Scientist: The target is the plasmid stabilization protein from Saganbacteria: MIYFFKPSFKRLFKKLQALKRDQVLEAIEALKIVLESKKSIEGLGLKLLSNNIWEIRSSLKDRIIFTFDDEIITFVLVGNHDEVKRYLKNL

The starting nanobody, numbered sequentially along its chain, is: QVQLQESGGGLVQAGGSLRLSCTASGRTNGNYDFGWFRQAPGKDREFVAAIGYALGRTDNAGSVKGRFTISRDNAKNTVYLQMNSLKPEDTAVYYCAAKDVLETISGREFSYWGQGTQVTVSS

Modelled complex:
Amino acid sequence: MIYFFKPSFKRLFKKLQALKRDQVLEAIEALKIVLESKKSIEGLGLKLLSNNIWEIRSSLKDRIIFTFDDEIITFVLVGNHDEVKRYLKNL
Amino acid sequence: QVQLQESGGGLVQAGGSLRLSCTASGRTNGNYDFGWFRQAPGKDREFVAAIGYALGRTDNAGSVKGRFTISRDNAKNTVYLQMNSLKPEDTAVYYCAAKDVLETISGREFSYWGQGTQVTVSS
């Protein structure tokens, strides 16, 4: 697996409060466990949105959007439901 | 930037144990994954073990699975490699490595490296 972080993701991540940044990093590590091992992790909220666009949850309100193609994971966005919906609409 | 220094290497008999330490200094407030690699003379550097920043997920190379354990103590900025049931083929220079969790690299590529510590396992 190869993991990329788009500038858009890094920008949004840096704007998060410290607690939310920690939750995002925990969710990313949990995703890596799921993709690189046979273990499943409850509460991750892994969901296919369309084609190669996926979502996981970092908290009750916050989501991480990534693309998954072959063995390449690209993290694109992080934010709450309304923020993510707006970003995807403007994509 | 983070600087890494390994310690705890030495000579040990086959079947013995050693514990390597890696102390991080400099910019230590980053979010780092850590790893251990090794290189025997005339061979390529190989992955040994890695530990994740957030959840402490560990990954071990198949050749050391069940014998080596990576761990970390964030309060001491230290990463450990407990090596049990050592074999002569474990003889190598062992390197500590780090990467920022948001760095765009492959899952086993690391950006920051220590100088290495020699481990010699006698038969």

Colleague: All structures and effects here are computed predictions, not measurements.

Scientist: Is the nanobody mutant combining L102F, I105S and S106R, all in CDR3, predicted to enhance binding?

Colleague: No, predicted binding is essentially unaltered. L102 rests on the target's F5, F13 and L25, and phenylalanine also reaches F9. S105 forms a backbone hydrogen bond with target Y3, and R106 meets target I2. But the pose shifts and other contacts go, including binder N31 on target L25, so gains may cancel losses. The starting design remains the parent sequence.

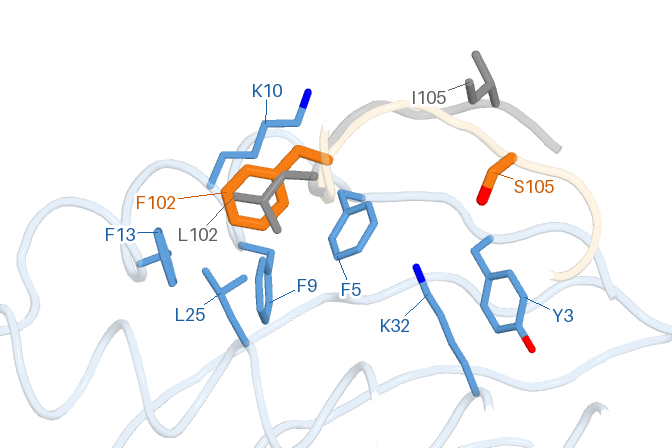
L102F and I105S near target Y3, F5, F9, F13 and L25, with old side chains gray, new ones orange and target residues blue. These views use one predicted model apiece and draw its polar contacts as dashes; the text goes by what most predictions agree on, which may be fewer bonds.

Scientist: True or false: Y53W and A54F in CDR2, together with S106P, would favor binding in the prediction.

Colleague: False; they strongly disfavor predicted binding. Binder Y53 and A54 lie against target L25 and hydrogen-bond to E29 through their backbones, while S106 only grazes the target. The mutant has no reliable placement. Extra bulk may crowd CDR2, but no substitution can be singled out.

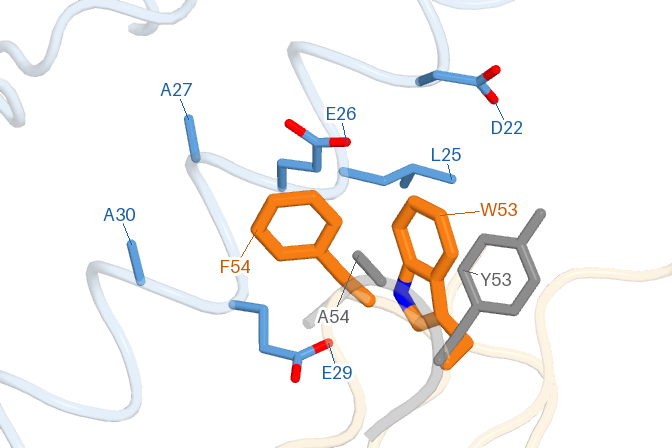
Y53W and A54F overlaid on the parent's pose, near target L25, E26 and E29.

Scientist: Might L102Y alone be expected to bind more poorly?

Colleague: Yes, much poorer binding is expected. The leucine's fit against target F5, F13 and L25 gives way to an uncertain pose. Phenylalanine was tolerated in combination, so I suspect this hydrophobic patch cannot satisfy tyrosine's polar hydroxyl.

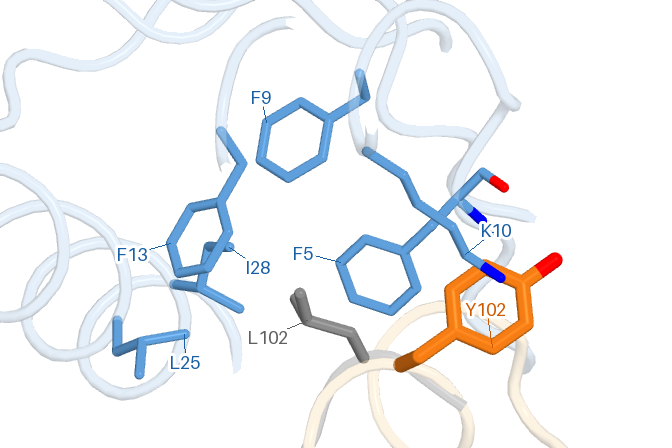
L102Y overlaid on the parent's pose, near target F5, F9, F13 and L25.

Scientist: Assuming A54P were built, would it be expected to beat the parent sequence?

Colleague: Most likely, yes, and it becomes the parent sequence. Proline keeps alanine's contacts with target L25 and E26 but, lacking a backbone NH, loses the hydrogen bond to E29. The predicted gain may arise elsewhere: binder D33 trades an unfavorable approach to target E29 for a salt bridge with K32, and binder G107 makes a backbone hydrogen bond with target M1.

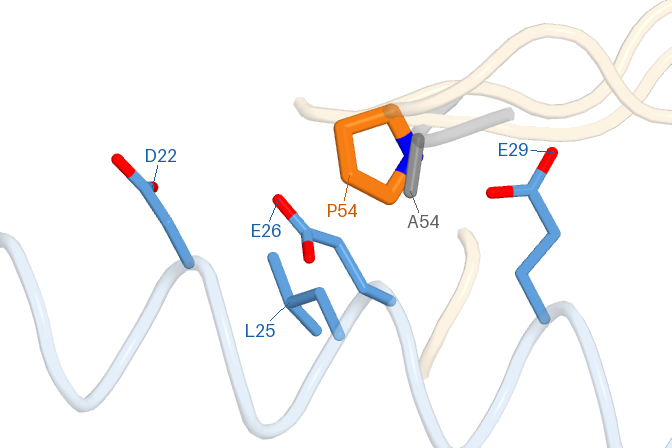
A54P beside target L25, E26 and E29.

Scientist: For T104E in CDR3, which way does predicted binding move?

Colleague: Sharply downward. Binder T104 sits against F4 on a target strand, and with glutamate the complex has no dependable arrangement. A long, charged side chain probably suits that aromatic neighbor less than compact threonine does.

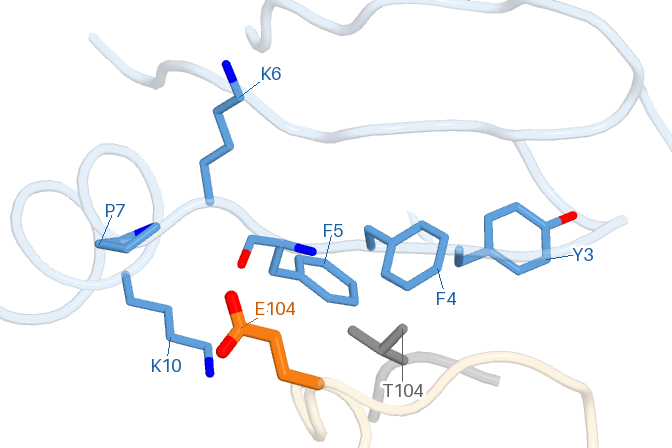
T104E near target Y3, F4 and F5.

Scientist: Is Y53V predicted to be a stronger binder?

Colleague: No, it is predicted to be far weaker. Tyrosine covers L25 on a target helix, and the valine mutant finds no convincing pose. Valine is hydrophobic but perhaps too short to replace the ring.

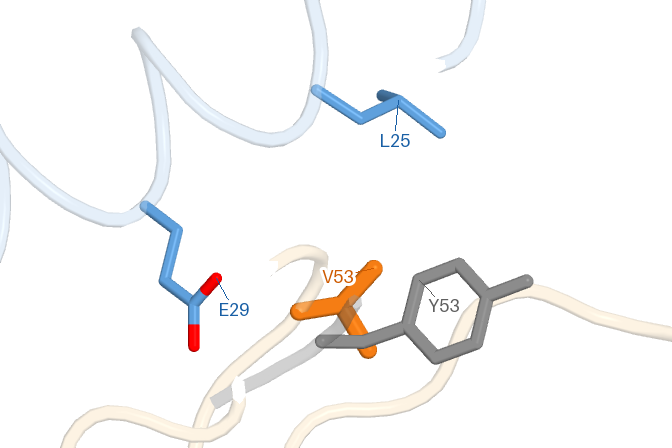
Y53V overlaid on the parent's pose, beside target L25 and E29.

Scientist: Does L55I in CDR2 enhance predicted binding?

Colleague: No, it stays about the same. Leucine touches target E26, whereas isoleucine touches E29, A30 and I33; both keep the backbone hydrogen bond to E29. Binder R57 gains a salt bridge with target E36 while binder D33 loses its own with K32, which looks like an even trade.

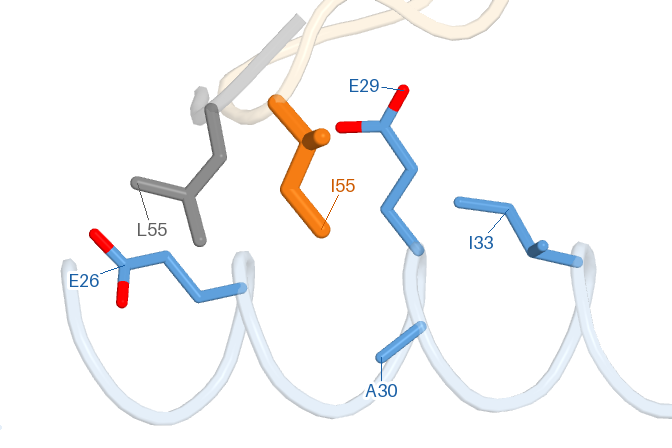
L55I among target E26, E29, A30 and I33.

Scientist: True or false: relative to the parent sequence, E103V in CDR3 would favor predicted binding.

Colleague: False; it is predicted to disfavor binding, and the pose becomes uncertain. Binder E103 only brushes target Y3 and F5, so its contacts do not explain the loss.

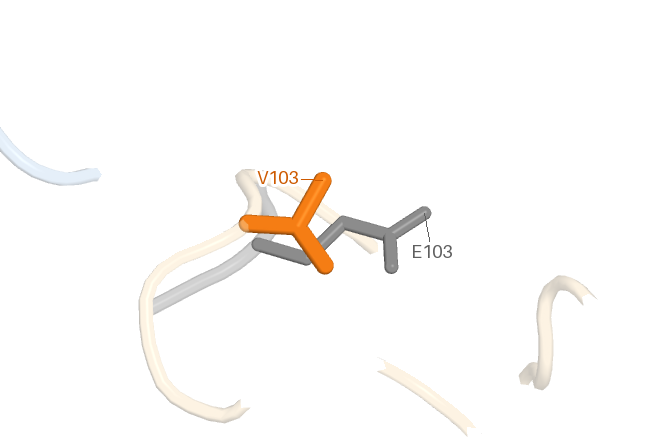
E103V, with no target residue close enough to be drawn.

Scientist: Might N31Y in CDR1, combined with L55G and L102F, be expected to bind more poorly?

Colleague: No; it should bind better, and it becomes the parent sequence. Binder N31 touches only target L25, but tyrosine spreads across F13, R21 and L25 and hydrogen-bonds to R21. F102 keeps leucine's hydrophobic partners, while G55 has no lasting contact. The pose shifts, giving binder Y53 a hydrogen bond to target D22 and costing binder D33 its salt bridge. Y31's broader coverage is a plausible contributor, though the three substitutions cannot be separated.

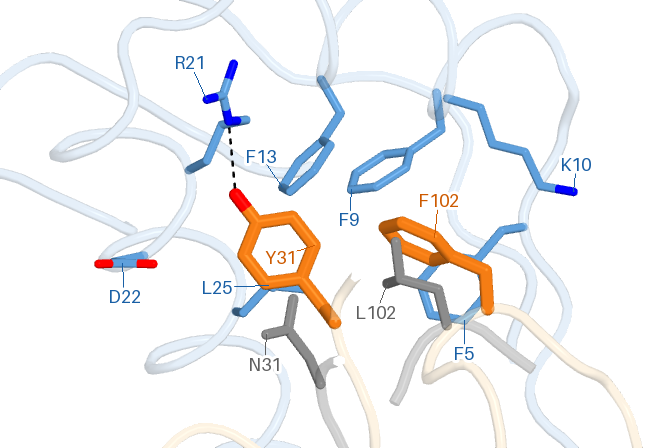
N31Y and L102F near target F5, F13, R21 and L25.

Scientist: Assuming G52T were built in CDR2, would it be expected to beat the new parent sequence?

Colleague: Probably not; it is predicted to fall short. Glycine hardly meets target E29, and threonine presses against it. However, binder R57 loses its contact with target K32 and its salt bridge with E36, which may outweigh the added packing.

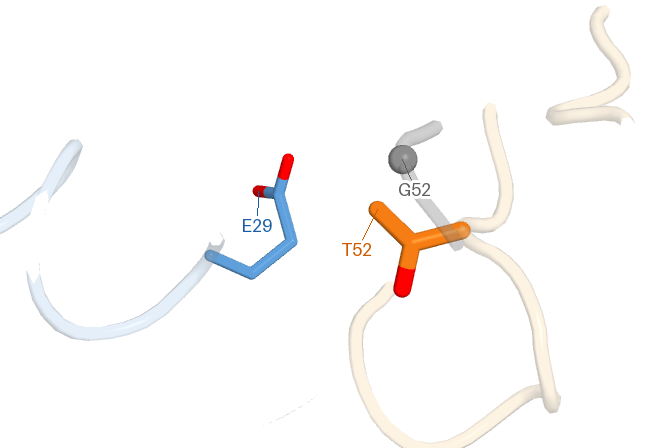
G52T beside target E29.

Scientist: And for G52R, what is the direction of any predicted change?

Colleague: Steeply downward. Arginine might seem a natural partner for target E29, yet it makes no persistent target contact. Binder R57 again loses K32 and the E36 salt bridge, despite new packing elsewhere. That shared loss does not explain why arginine fares so much worse.

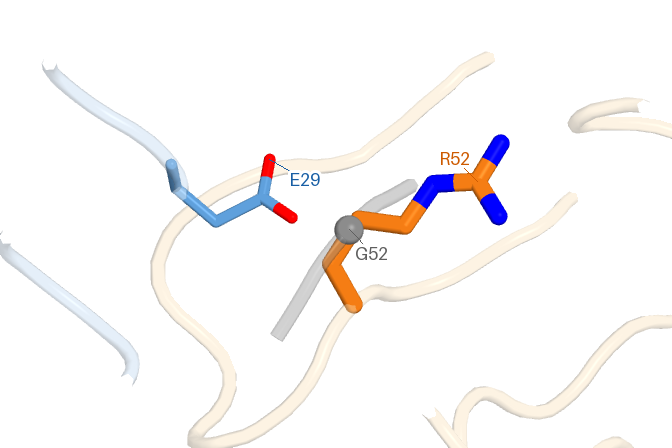
G52R near target E29.

Scientist: Is F102W a stronger binder in the prediction?

Colleague: No, it is a weaker one. Tryptophan keeps target F5, F13 and L25 and adds F9 and K10, but binder Y53 loses its hydrogen bond to target D22. The larger ring may nudge the rest of the interface out of place, so touching more residues need not help.

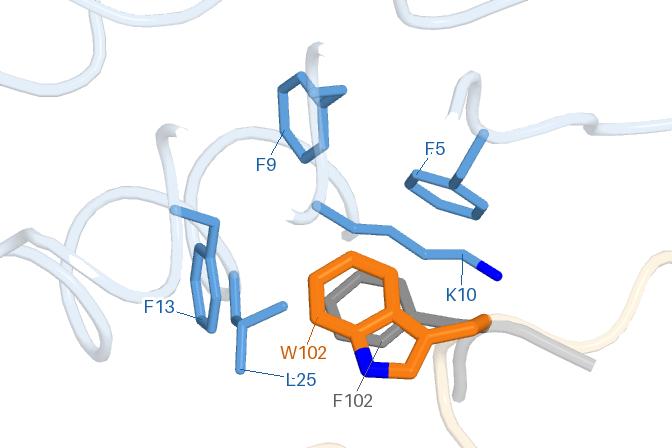
F102W among target F5, F9, K10, F13 and L25.

Scientist: Does combining Y31R, Y53L and R57V enhance predicted binding?

Colleague: No, it greatly reduces it, leaving no trustworthy pose. The mutant removes both tyrosines from target L25, along with the arginine that lies across I33 and forms salt bridges with E29 and E36. It may also put a positive charge beside target R21. Any of these could be responsible.

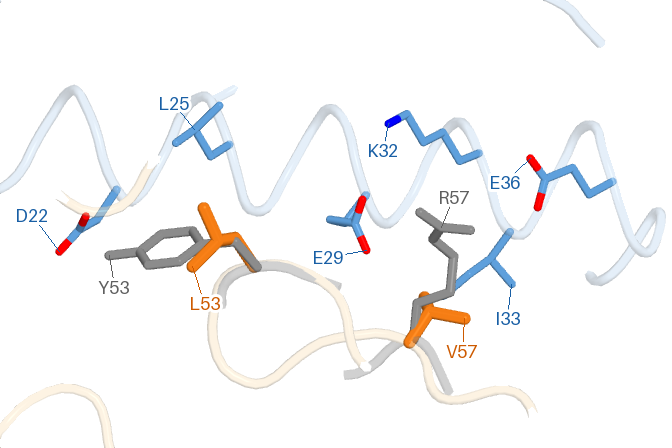
Y53L and R57V overlaid on the parent's pose, near target D22, L25, E29, I33 and E36.

Scientist: True or false: Y31K, F102E and T104E together would favor predicted binding.

Colleague: False; they are predicted to disfavor it heavily, with no settled placement. Charges replace side chains that cover target F4, F5, F13 and L25, and burying charge against such residues is usually costly. T104E was already damaging alone, so the shares of the other substitutions are unknown.

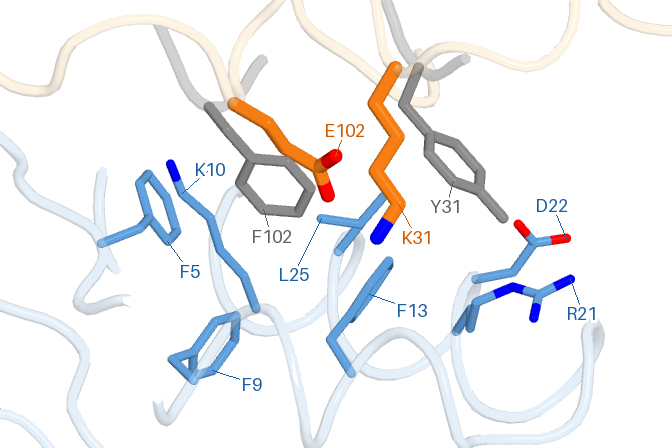
Y31K and F102E overlaid on the parent's pose, near target F5, F13, R21 and L25.

Scientist: Might G52Y be expected to bind more poorly?

Colleague: No; binding should be similar, so the parent sequence stays. Tyrosine lies against target E29, which glycine only skims. Binder R57 again leaves target K32, but its E36 salt bridge survives. Size alone therefore cannot explain position 52, and preserving that bridge may matter more.

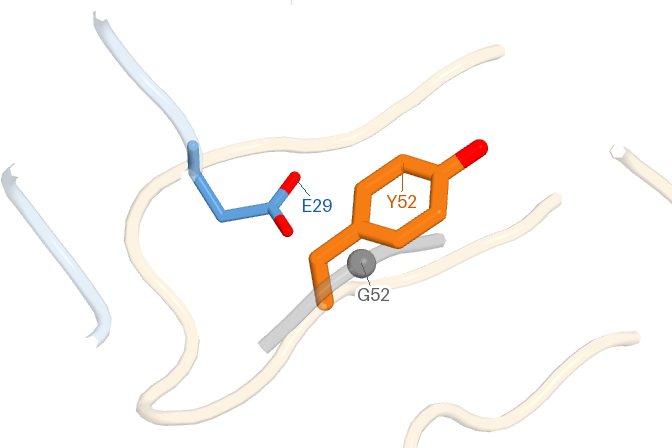
G52Y beside target E29.

Scientist: Assuming P54A were built, restoring the original residue, would it be expected to beat the parent sequence?

Colleague: Most likely, yes, and the substitution is carried forward. Alanine keeps proline's contacts with target E26 and E29 and restores a backbone hydrogen bond to E29. The backbones of binder Y53 and G55 now bond to that glutamate too. Since proline was favored earlier, the preference seems to depend on context, perhaps on the flexible glycine now at 55.

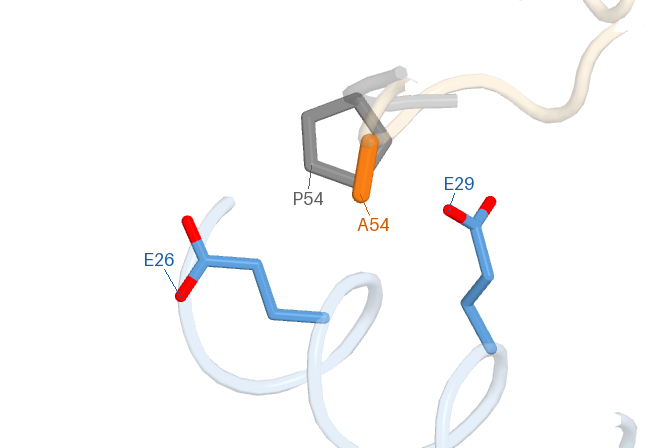
P54A beside target E26 and E29.

Scientist: For G107P in CDR3, which direction does predicted binding take?

Colleague: There is no clear change. In this background neither glycine nor proline stays in touch with the target, which probably explains the indifference. The parent sequence is retained.

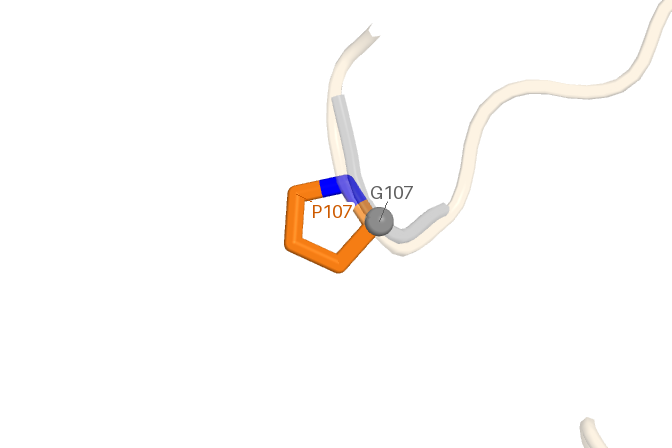
G107P, with no target residue near enough to be shown.

Scientist: Which design comes out best overall?

Colleague: The one carrying N31Y, L55G and L102F, with alanine back at 54. It is predicted to bind far better than the start, with moderate confidence in the modelled interface. Its sequence is: QVQLQESGGGLVQAGGSLRLSCTASGRTNGYYDFGWFRQAPGKDREFVAAIGYAGGRTDNAGSVKGRFTISRDNAKNTVYLQMNSLKPEDTAVYYCAAKDVFETISGREFSYWGQGTQVTVSS

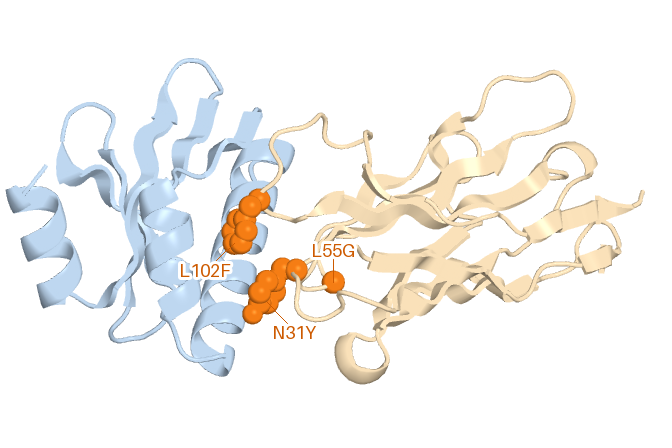
The whole final complex, with the target pale blue, the binder pale orange and side chains that differ from the start as orange spheres.

Scientist: What does this target want from a binder?

Colleague: The predictions favor covering its hydrophobic patch of F5, F9, F13 and L25 with aromatic side chains. The binder's F102 fills the patch, while its Y31 and Y53 rest on L25 and hydrogen-bond to target R21 and D22 respectively. Compact T104 sits on target F4 and bonds to the backbone of Y3.

They also favor a CDR2 whose backbone, from 53 to 57, wraps around target E29, with small residues at 54 to 56. Arginine at 57 lies across target I33 and pairs with E36.

The predictions argue against tyrosine or tryptophan at binder position 102, glutamate at 104, valine at 53 or 103, and threonine or arginine at 52. More broadly, they discourage placing charge on the hydrophobic patch or adding contacts at the expense of existing hydrogen bonds and the E36 salt bridge.